# Designing a minibinder against yeast OTU1

The target is the OTU domain of ubiquitin thioesterase OTU1 from Saccharomyces cerevisiae.

Target sequence: LSVHPVLDDNSCLFHAIAYGIFKQDSVRDLREMVSKEVLNNPVKFNDAILDKPNKDYAQWILKMESWGGAIEIGIISDALAVAIYVVDIDAVKIEKFNEDKFDNYILILFNGIHYDSLTMN

Starting binder sequence: SRERRRARLAAEVVAAFHQIQMRRYRAAGRADDPEARRELRRQLEIVARQFGVSADTIRRHLRERLAAATDPEERRELEELLEILA

The predicted pose of the binder on its target:
């Protein structure tokens, strides 16, 4: 098992997921996927869930300076049919997304502020 | 079975967690510090419980991986992990 470091910028979640699933960078595509899903499902992604108006959130996540989190992980996991495990070494916690729904999975590493990819041998 | 798959995944995540935390301890000059190693053991046990898998089951899977491993670095990492979990 190996840590694959990703660029330490505000898109690190998307870098880590893109490497884990595609072995290549696709930050813009992932951000667009999330934005579209949020816009197209305003009841599921309502202002209370987003802590922001739905349309504002969909625009906000397109910006490269916007940090992704649990909402983005869940959307990407569902859309790409891949379970995602977040190994949080700061909180000593494993966050699991769709672990019972999909057999394919990736691991991403979180240290409290930064995401990297974890590749299994 | 799903139970067997979950136990294997849990062992893989525990091994990953150990490797990452040990790198942090090495960077801080604490790789041989008994307090750091006790702290790491506690964290690994917390991680294992989040999969609903016993420490004995984790150790069994790790011993199986060690027995099958041919890469010397992987073998050293698994041996170190098993010592911490002993």
């Amino acid at each position: 098992l190996s840590v694959h470091p990703v660029l330490d910028d505000n898109s690190c979640l998307f870098h880590a997921i893109a490497y884990g699933i595609f072995k290549q960078d696709s930050v813009r595509d992932l951000r667009e996927m999330v934005s579209k899903e949020v816009l197209n499902n305003p009841v599921k992604f309502n202002d209370a869930i987003l802590d922001k108006p739905n349309k504002d959130y969909a625009q906000w996540i397109l910006k490269m300076e916007s940090w992704g989190g649990a909402i983005e992980i869940g959307i990407i996991s569902d859309a790409l049919a891949v379970a995602i495990y977040v190994v949080d070494i700061d909180a000593v916690k494993i966050e699991k997304f769709n672990e019972d729904k999909f057999d394919n999975y990736i691991l991403i590493l979180f240290n409290g502020i930064h995401y990297d990819s974890l590749t299994m041998n | 079975s799903r139970e067997r798959r979950r136990a294997r995944l849990a062992a893989e995540v525990v091994a990953a967690f150990h490797q990452i935390q040990m790198r942090r301890y090495r960077a801080a000059g604490r790789a041989d510090d008994p307090e750091a190693r006790r702290e790491l053991r506690r964290q690994l046990e917390i991680v294992a419980r989040q999969f609903g898998v016993s420490a004995d089951t984790i150790r069994r899977h790790l011993r199986e991986r060690l027995a099958a491993a041919t890469d010397p670095e992987e073998r050293r990492e698994l041996e170190e992990l098993l010592e911490i979990l002993a």

All structures and outcomes here are predictions rather than measurements, and real binding may differ.

## Helices 1 and 2 beside target L1, I89 and V92

The first mutant changes Q to E at position 19, in binder helix 1, where the glutamine only grazes target L1. Its engagement with the target likely remains steady. The glutamate grazes L1 too, and although binder R2 gains a hydrogen bond and a salt bridge to target D100, no net benefit appears. The starting design remains the template, meaning the best design so far, on which each mutant is built.

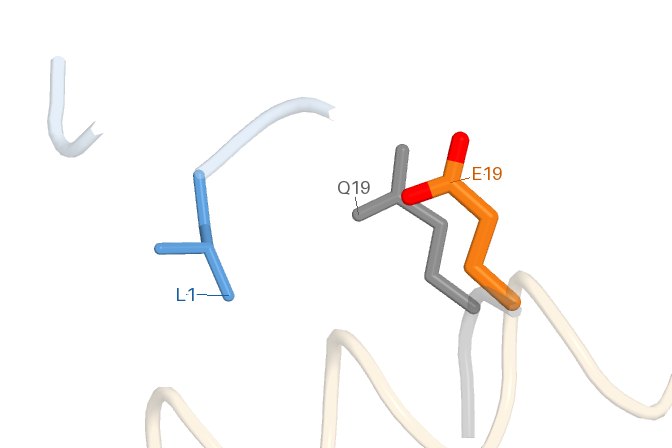
Q to E at position 19 beside target L1, with the old side chain in gray, the new one in orange and target residues in blue. Dashes in these pictures mark polar contacts in a single prediction; the text goes by what most predictions agree on, which may be fewer bonds.

Next comes F to M at position 17, in helix 1, where the ring rests against target V87, I89 and V92. Swap in methionine and the design ends up a weaker predicted binder. Methionine keeps V87 and I89 but misses V92, while binder A16 and I20 lose their packing on target L1 and I89, respectively. A slim, flexible chain probably covers this hydrophobic patch less well than a broad ring.

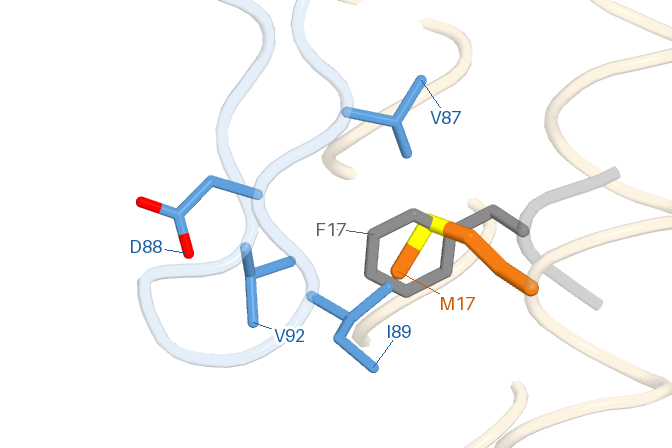
F to M at position 17, with target V87, D88, I89 and V92.

In helix 2, I to L at position 46 alters a residue lying against target V92. The prediction is probably worse binding. Leucine still meets V92, but binder F17 loses its contact with target V87. The different branching may disturb nearby packing, though the evidence is thin.

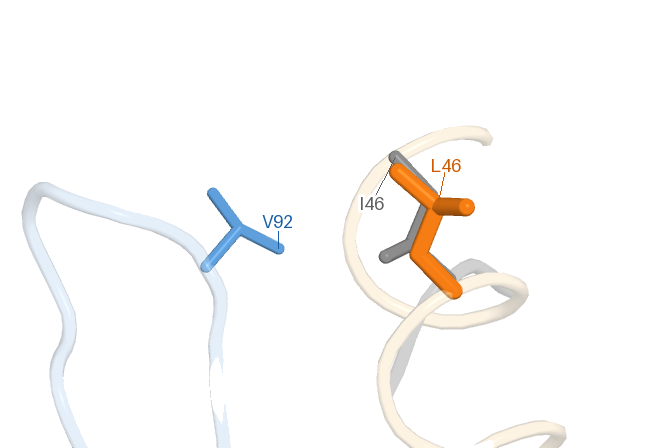
I to L at position 46, with target V92.

One mutant combines Q to G at position 21, Q to E at position 43 and A to P at position 55. Binder Q21, in helix 1, brushes target I89; Q43, in helix 2, leans on target V92; and A55, in helix 3, has no lasting target contact. Carrying all three, the binder forms an interaction predicted to be far weaker than the template's, and it cannot be placed reliably. Glycine and proline can destabilize helices, and glutamate puts a charge beside a valine, but the blame cannot be divided.

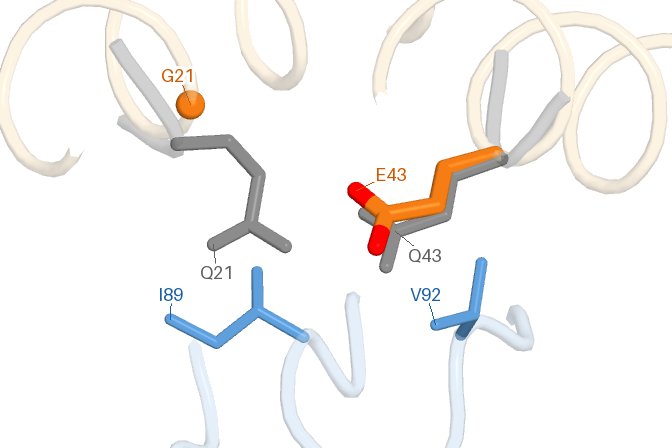
Q to E at position 43 and Q to G at position 21, with target I89 and V92.

The mutation F to I at position 17 again replaces the ring that covers target V87, I89 and V92. With isoleucine in place, binding is expected to be far weaker than for the template. No dependable binding arrangement emerges. Hydrophobicity alone seems insufficient here, since a short, branched side chain lacks the ring's reach.

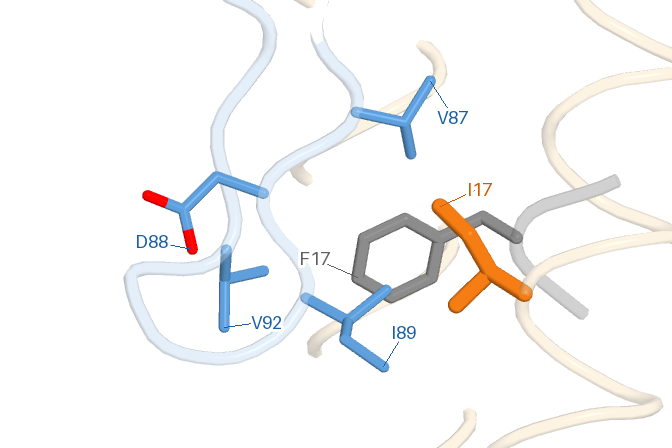
F to I at position 17, with target V87, D88, I89 and V92.

Now take Q to R at position 19, Q to G at position 21 and Q to D at position 50. Binder Q19 and Q21 lightly touch target L1 and I89, respectively. Binder Q50, in helix 2, hydrogen-bonds to the backbone of target V92 and I94, lies against K93, and bonds to K96 through its own backbone. Predicted binding after these mutations is worse than the template's.

Binder R19 gains a hydrogen bond to the backbone of target L1, while G21 makes no consistent contact. Binder D50 adds a salt bridge to target K96 but gives up V92 and K93. Aspartate may be too short to span this strand, or glycine may loosen helix 1.

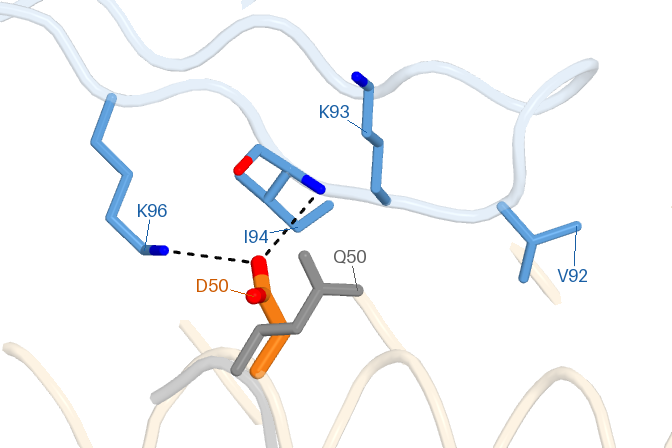
Q to D at position 50, with target V92, K93, I94 and K96.

With F to N at position 17, a small amide replaces the ring on target V87, I89 and V92. This mutant's engagement with the target likely fades sharply, and its position on the target becomes uncertain. Methionine, isoleucine and asparagine together suggest that the site needs both reach and nonpolar surface, which methionine comes closest to supplying.

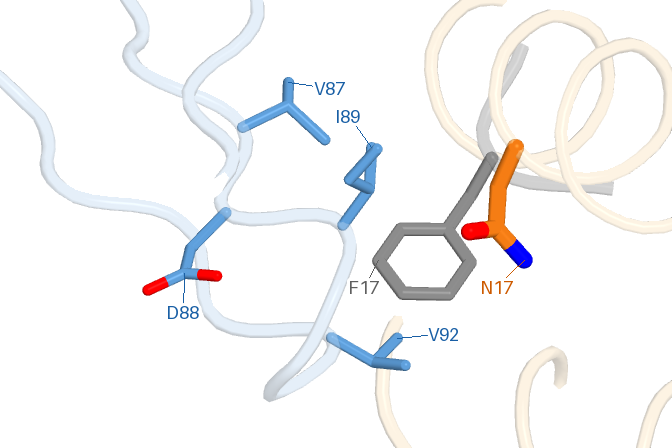
F to N at position 17, with target V87, D88, I89 and V92.

Here Q to R at position 19 appears alone, replacing the glutamine that skims target L1. Swap in arginine and the design ends up a stronger predicted binder. It hydrogen-bonds to the backbone of L1, plausibly because it reaches farther than glutamine or glutamate. This mutant becomes the template. The earlier triple mutant containing R19 therefore probably suffered from its other mutations.

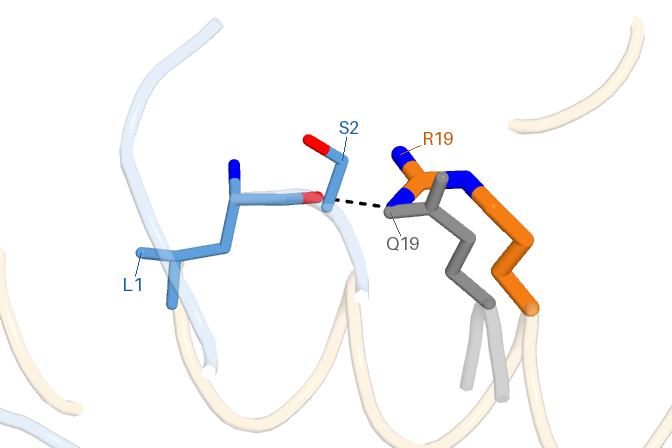
Q to R at position 19, with target L1 and S2.

## Along the target strands bearing Y85, I94 and L107

The mutation L to Y at position 9 affects a helix 1 residue nestled against target Y85, Y105 and L107. The predicted verdict is far worse binding, with no trustworthy complex to inspect. A likely explanation is that the space among these strand residues suits leucine but cannot hold a larger, rigid ring.

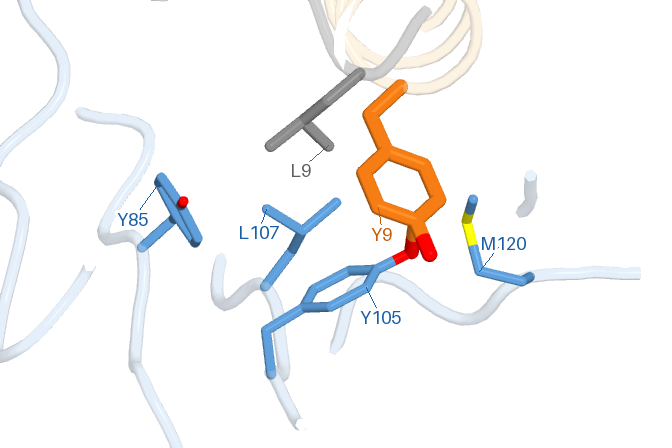
L to Y at position 9, with target Y85, Y105, L107 and M120.

In helix 2, Q to W at position 43 replaces the glutamine resting on target V92. Carrying tryptophan, the binder forms an interaction expected to be much weaker than the template's. It finds no well-defined placement. Although V92 is hydrophobic, there may be too little room beside it for so bulky a group, or the glutamine's polar tip may matter.

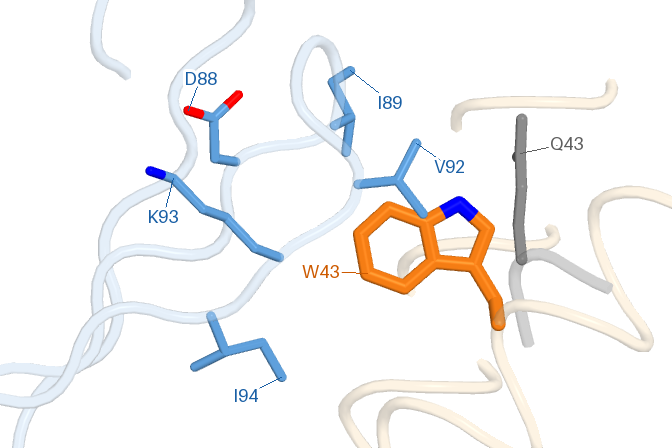
Q to W at position 43, with target D88, I89, V92, K93 and I94.

Consider Q to V at position 50. In this template, the glutamine hydrogen-bonds to the backbone of target V92 and I94 and lies along K93 and I94. With valine in place, computed binding is far weaker than for the template, and the binder's orientation is unresolved. Valine's side chain is short, cannot hydrogen-bond and is a modest helix former, any of which could contribute.

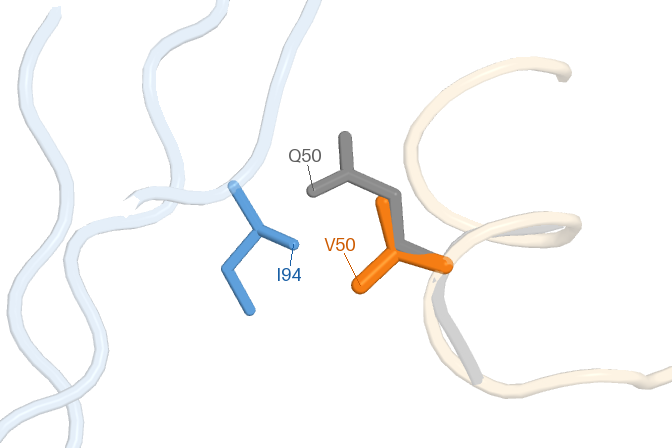
Q to V at position 50, with target I94 and the old binder overlaid on the new pose.

Back in helix 1, V to Y at position 13 changes a residue that sits against target V87. Modelled binding after this mutation is far worse than the template's. No reliable contacts can be read off. As at position 9, a tyrosine probably crowds a place where the helix runs close to the target's strands.

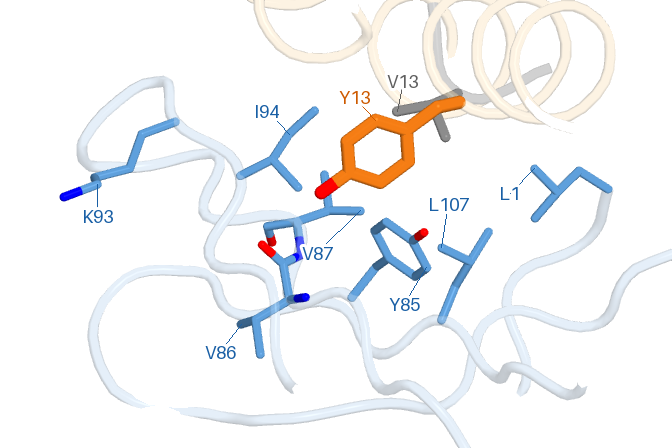
V to Y at position 13, with target residues including Y85, V87, I94 and L107.

Another mutant joins A to S at position 28, Q to E at position 50 and H to R at position 61. Binder A28, in helix 1, and H61, in helix 3, have no stable target contacts, whereas Q50 holds the target strand from V92 to K96. This mutant's engagement with the target likely fades a great deal. Binder E50 only skims target V92 and K93, and helix 1 contacts shift, with binder E12 and A16 leaving target L1. The lost strand bonds are a tempting explanation, but this mutant cannot show which mutation causes the loss.

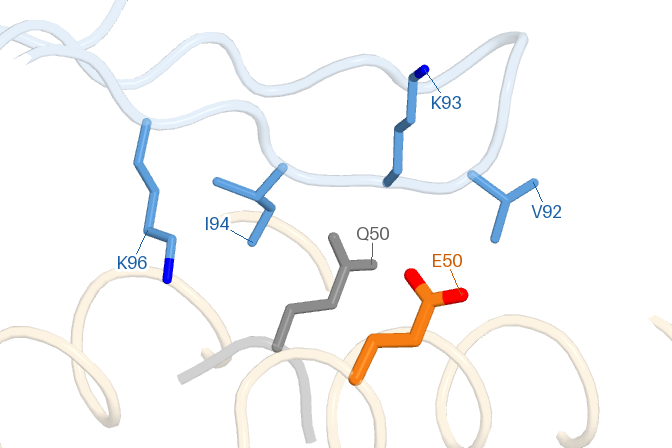
Q to E at position 50, with target V92, K93, I94 and K96.

The mutation Q to L at position 43 exchanges the glutamine on target V92 for a nonpolar residue of similar size. Swap in leucine and the design ends up a far weaker predicted binder, lacking a convincing docked position. Bulk alone now seems unlikely to explain this site. Leucine, tryptophan and the combination containing glutamate all fare badly, suggesting a role for the neutral amide that the contacts do not reveal.

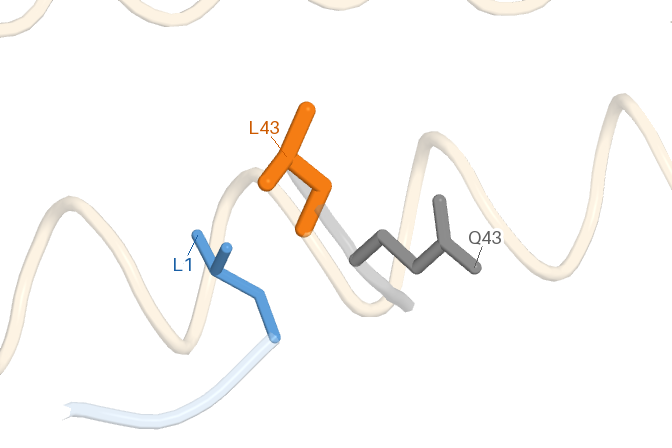
Q to L at position 43, with target L1 and the old binder overlaid on the new pose.

Now Q to E at position 50 is made alone, at the residue bonded to the backbone of target V92 and I94. The prediction is no real difference, so the template keeps Q50. Glutamate loses those hydrogen bonds but retains packing on target I94 and adds a salt bridge to K96, which may compensate. The large loss in the earlier E50 combination thus seems to require the mutation at position 28, at position 61, or both.

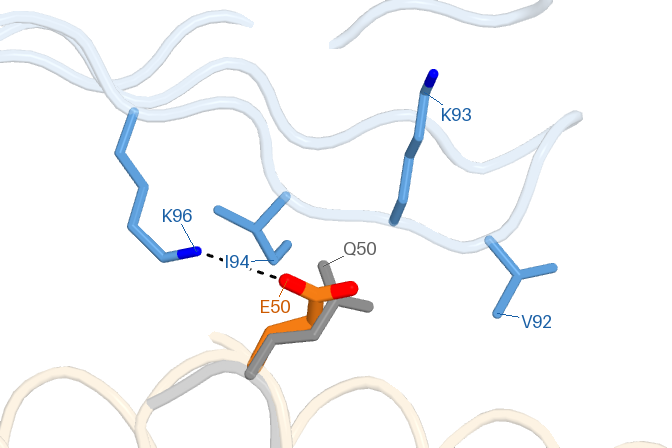
Q to E at position 50 on its own, with target V92, K93, I94 and K96.

## The target's I89 loop and the neighbouring hydrophobic surface

The mutation Q to V at position 21 replaces a helix 1 glutamine that, in this template, hydrogen-bonds to the backbone of target I89. Carrying valine, the binder forms an interaction predicted to be stronger than the template's. Valine presses against I89, and binder R24 gains a salt bridge to target D90, although binder F17 loses target V87. Nonpolar contact with this loop, perhaps helped by the new charge pair, seems worth more than the hydrogen bond. The template now carries R19 and V21.

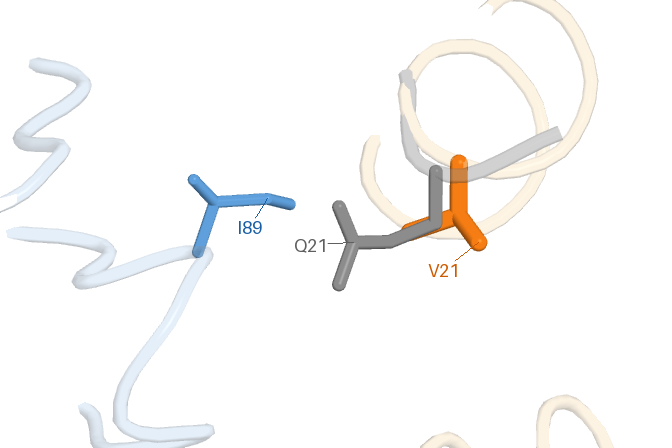
Q to V at position 21, with target I89.

The next mutant has V to I at position 13, H to R at position 18 and Q to E at position 50. Binder V13 now only brushes target L1, V87, I94 and L107; H18, also in helix 1, has no persistent contact; and Q50 bonds to the backbone of target V92 and I94. With these in place, expected binding is weaker than for the template.

Binder I13 settles against target V87 and L107, and E50 pairs with target K96. However, binder L9, F17 and R19 lose contacts with target L107, V92 and L1, respectively. The larger residue at position 13 may nudge the helix away, but its effect is not isolated.

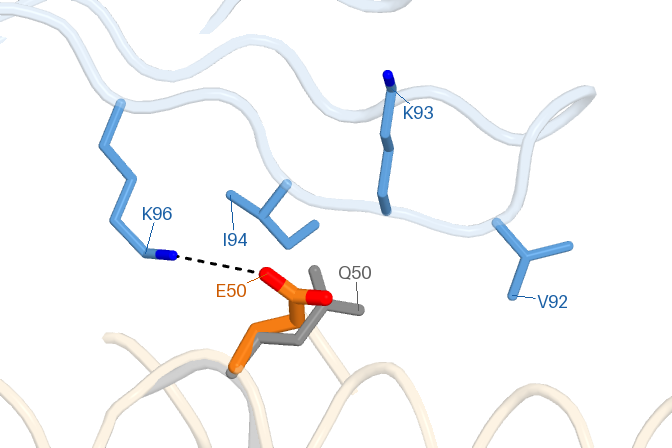
Q to E at position 50, shown with target V92, K93, I94 and K96.

Take A to F at position 16, I to R at position 46 and G to D at position 52 together. Binder A16, in helix 1, touches target L1; I46 lies on target V92; and G52, in a loop, makes no regular target contact. Predicted binding after these mutations is slightly better than the template's, and all three are carried forward.

Binder F16 spreads across target L1, V3, V87, L109 and L118, while R46 scarcely reaches target V92 and D52 has no steady partner. Binder R2 and R5 gain polar contacts with the target loop holding D100 and D103. In exchange, binder I20 loses target V3 and L109, and R19 loses its bond to target L1. The ring seems partly to take over surface already covered, which may explain the small gain, but no single mutation can be credited.

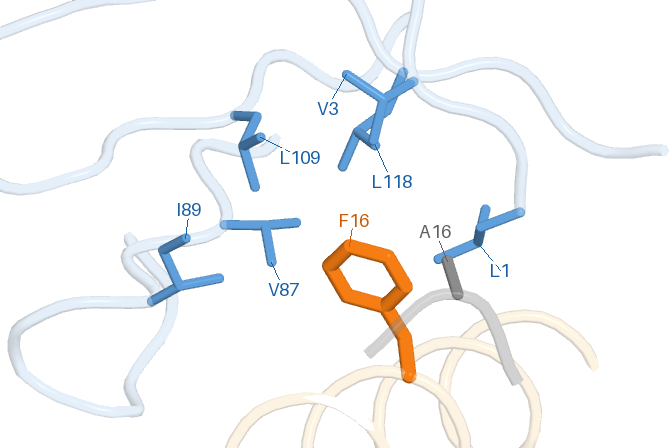
A to F at position 16, with target L1, V3, V87, I89, L109 and L118.

The mutation R to I at position 46 restores the original residue where arginine makes only glancing contact with target V92. This mutant's engagement with the target likely fades, so R46 stays. Isoleucine rests on V92 again and binder R19 regains its bond to target L1, but binder L9, F16 and F17 lose target L107, V87 and D88, respectively. Arginine appears to help in this background for a reason its own contacts do not explain, possibly by influencing how the helices sit.

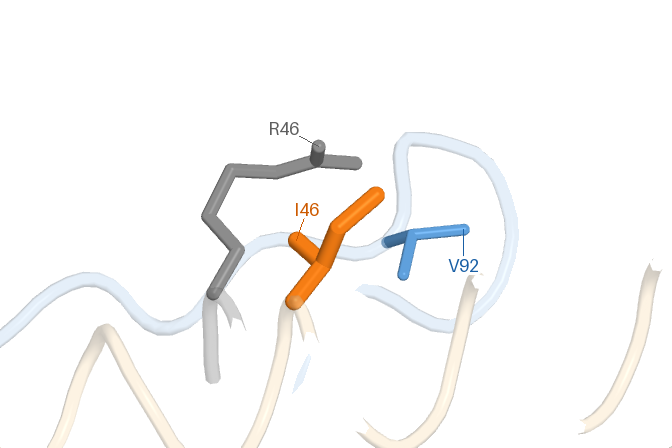
R to I at position 46, with target V92.

## The interface as a whole

The best design overall carries A to F at position 16, Q to R at position 19, Q to V at position 21, I to R at position 46 and G to D at position 52. It is predicted to bind far better than the starting design, and its interface is modelled with confidence.

Final binder sequence: SRERRRARLAAEVVAFFHRIVMRRYRAAGRADDPEARRELRRQLERVARQFDVSADTIRRHLRERLAAATDPEERRELEELLEILA

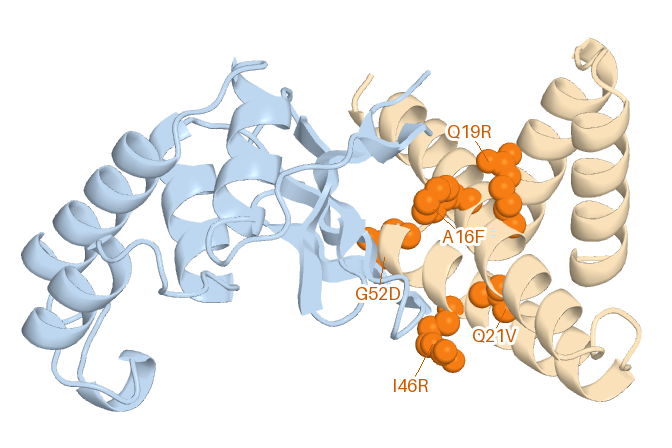
The whole final complex, with the target in pale blue, the binder in pale orange and the side chains that differ from the start as orange spheres.

The predictions favor a hydrophobic face on helix 1, fitted closely to the target's strands. Binder F17 covers target V87 to I89 and V92 to I94, and it outperforms every replacement tried. Binder F16 extends the coverage toward target V3, L109 and L118, though it is never tested alone. Leucine suits position 9, against target Y85 and L107, and a small valine suits position 13. Binder I20 and V21 complete this face, meeting target I89 and V92, respectively, in the final complex.

On helix 2, the predictions favor glutamine at position 43, beside target V92, and a polar side chain long enough to follow the target strand at position 50, where glutamine and glutamate perform about equally. Binder F51, which is never varied, lies against target Y85 and I94. Around the edge, binder R2 and R5 engage the target loop from E99 to D103, and R24 bonds to the backbone of target I89. Arginine is also favored at positions 19 and 46 in the backgrounds tested, although neither keeps a firm target contact in the final complex.

The predictions argue against tyrosine at position 9 or 13, a smaller nonaromatic residue at position 17, and the hydrophobic replacements tried for glutamine at positions 43 and 50. This target appears to reward nonpolar side chains where their shape fits, with polar residues retained beside its strand from V92 to K96.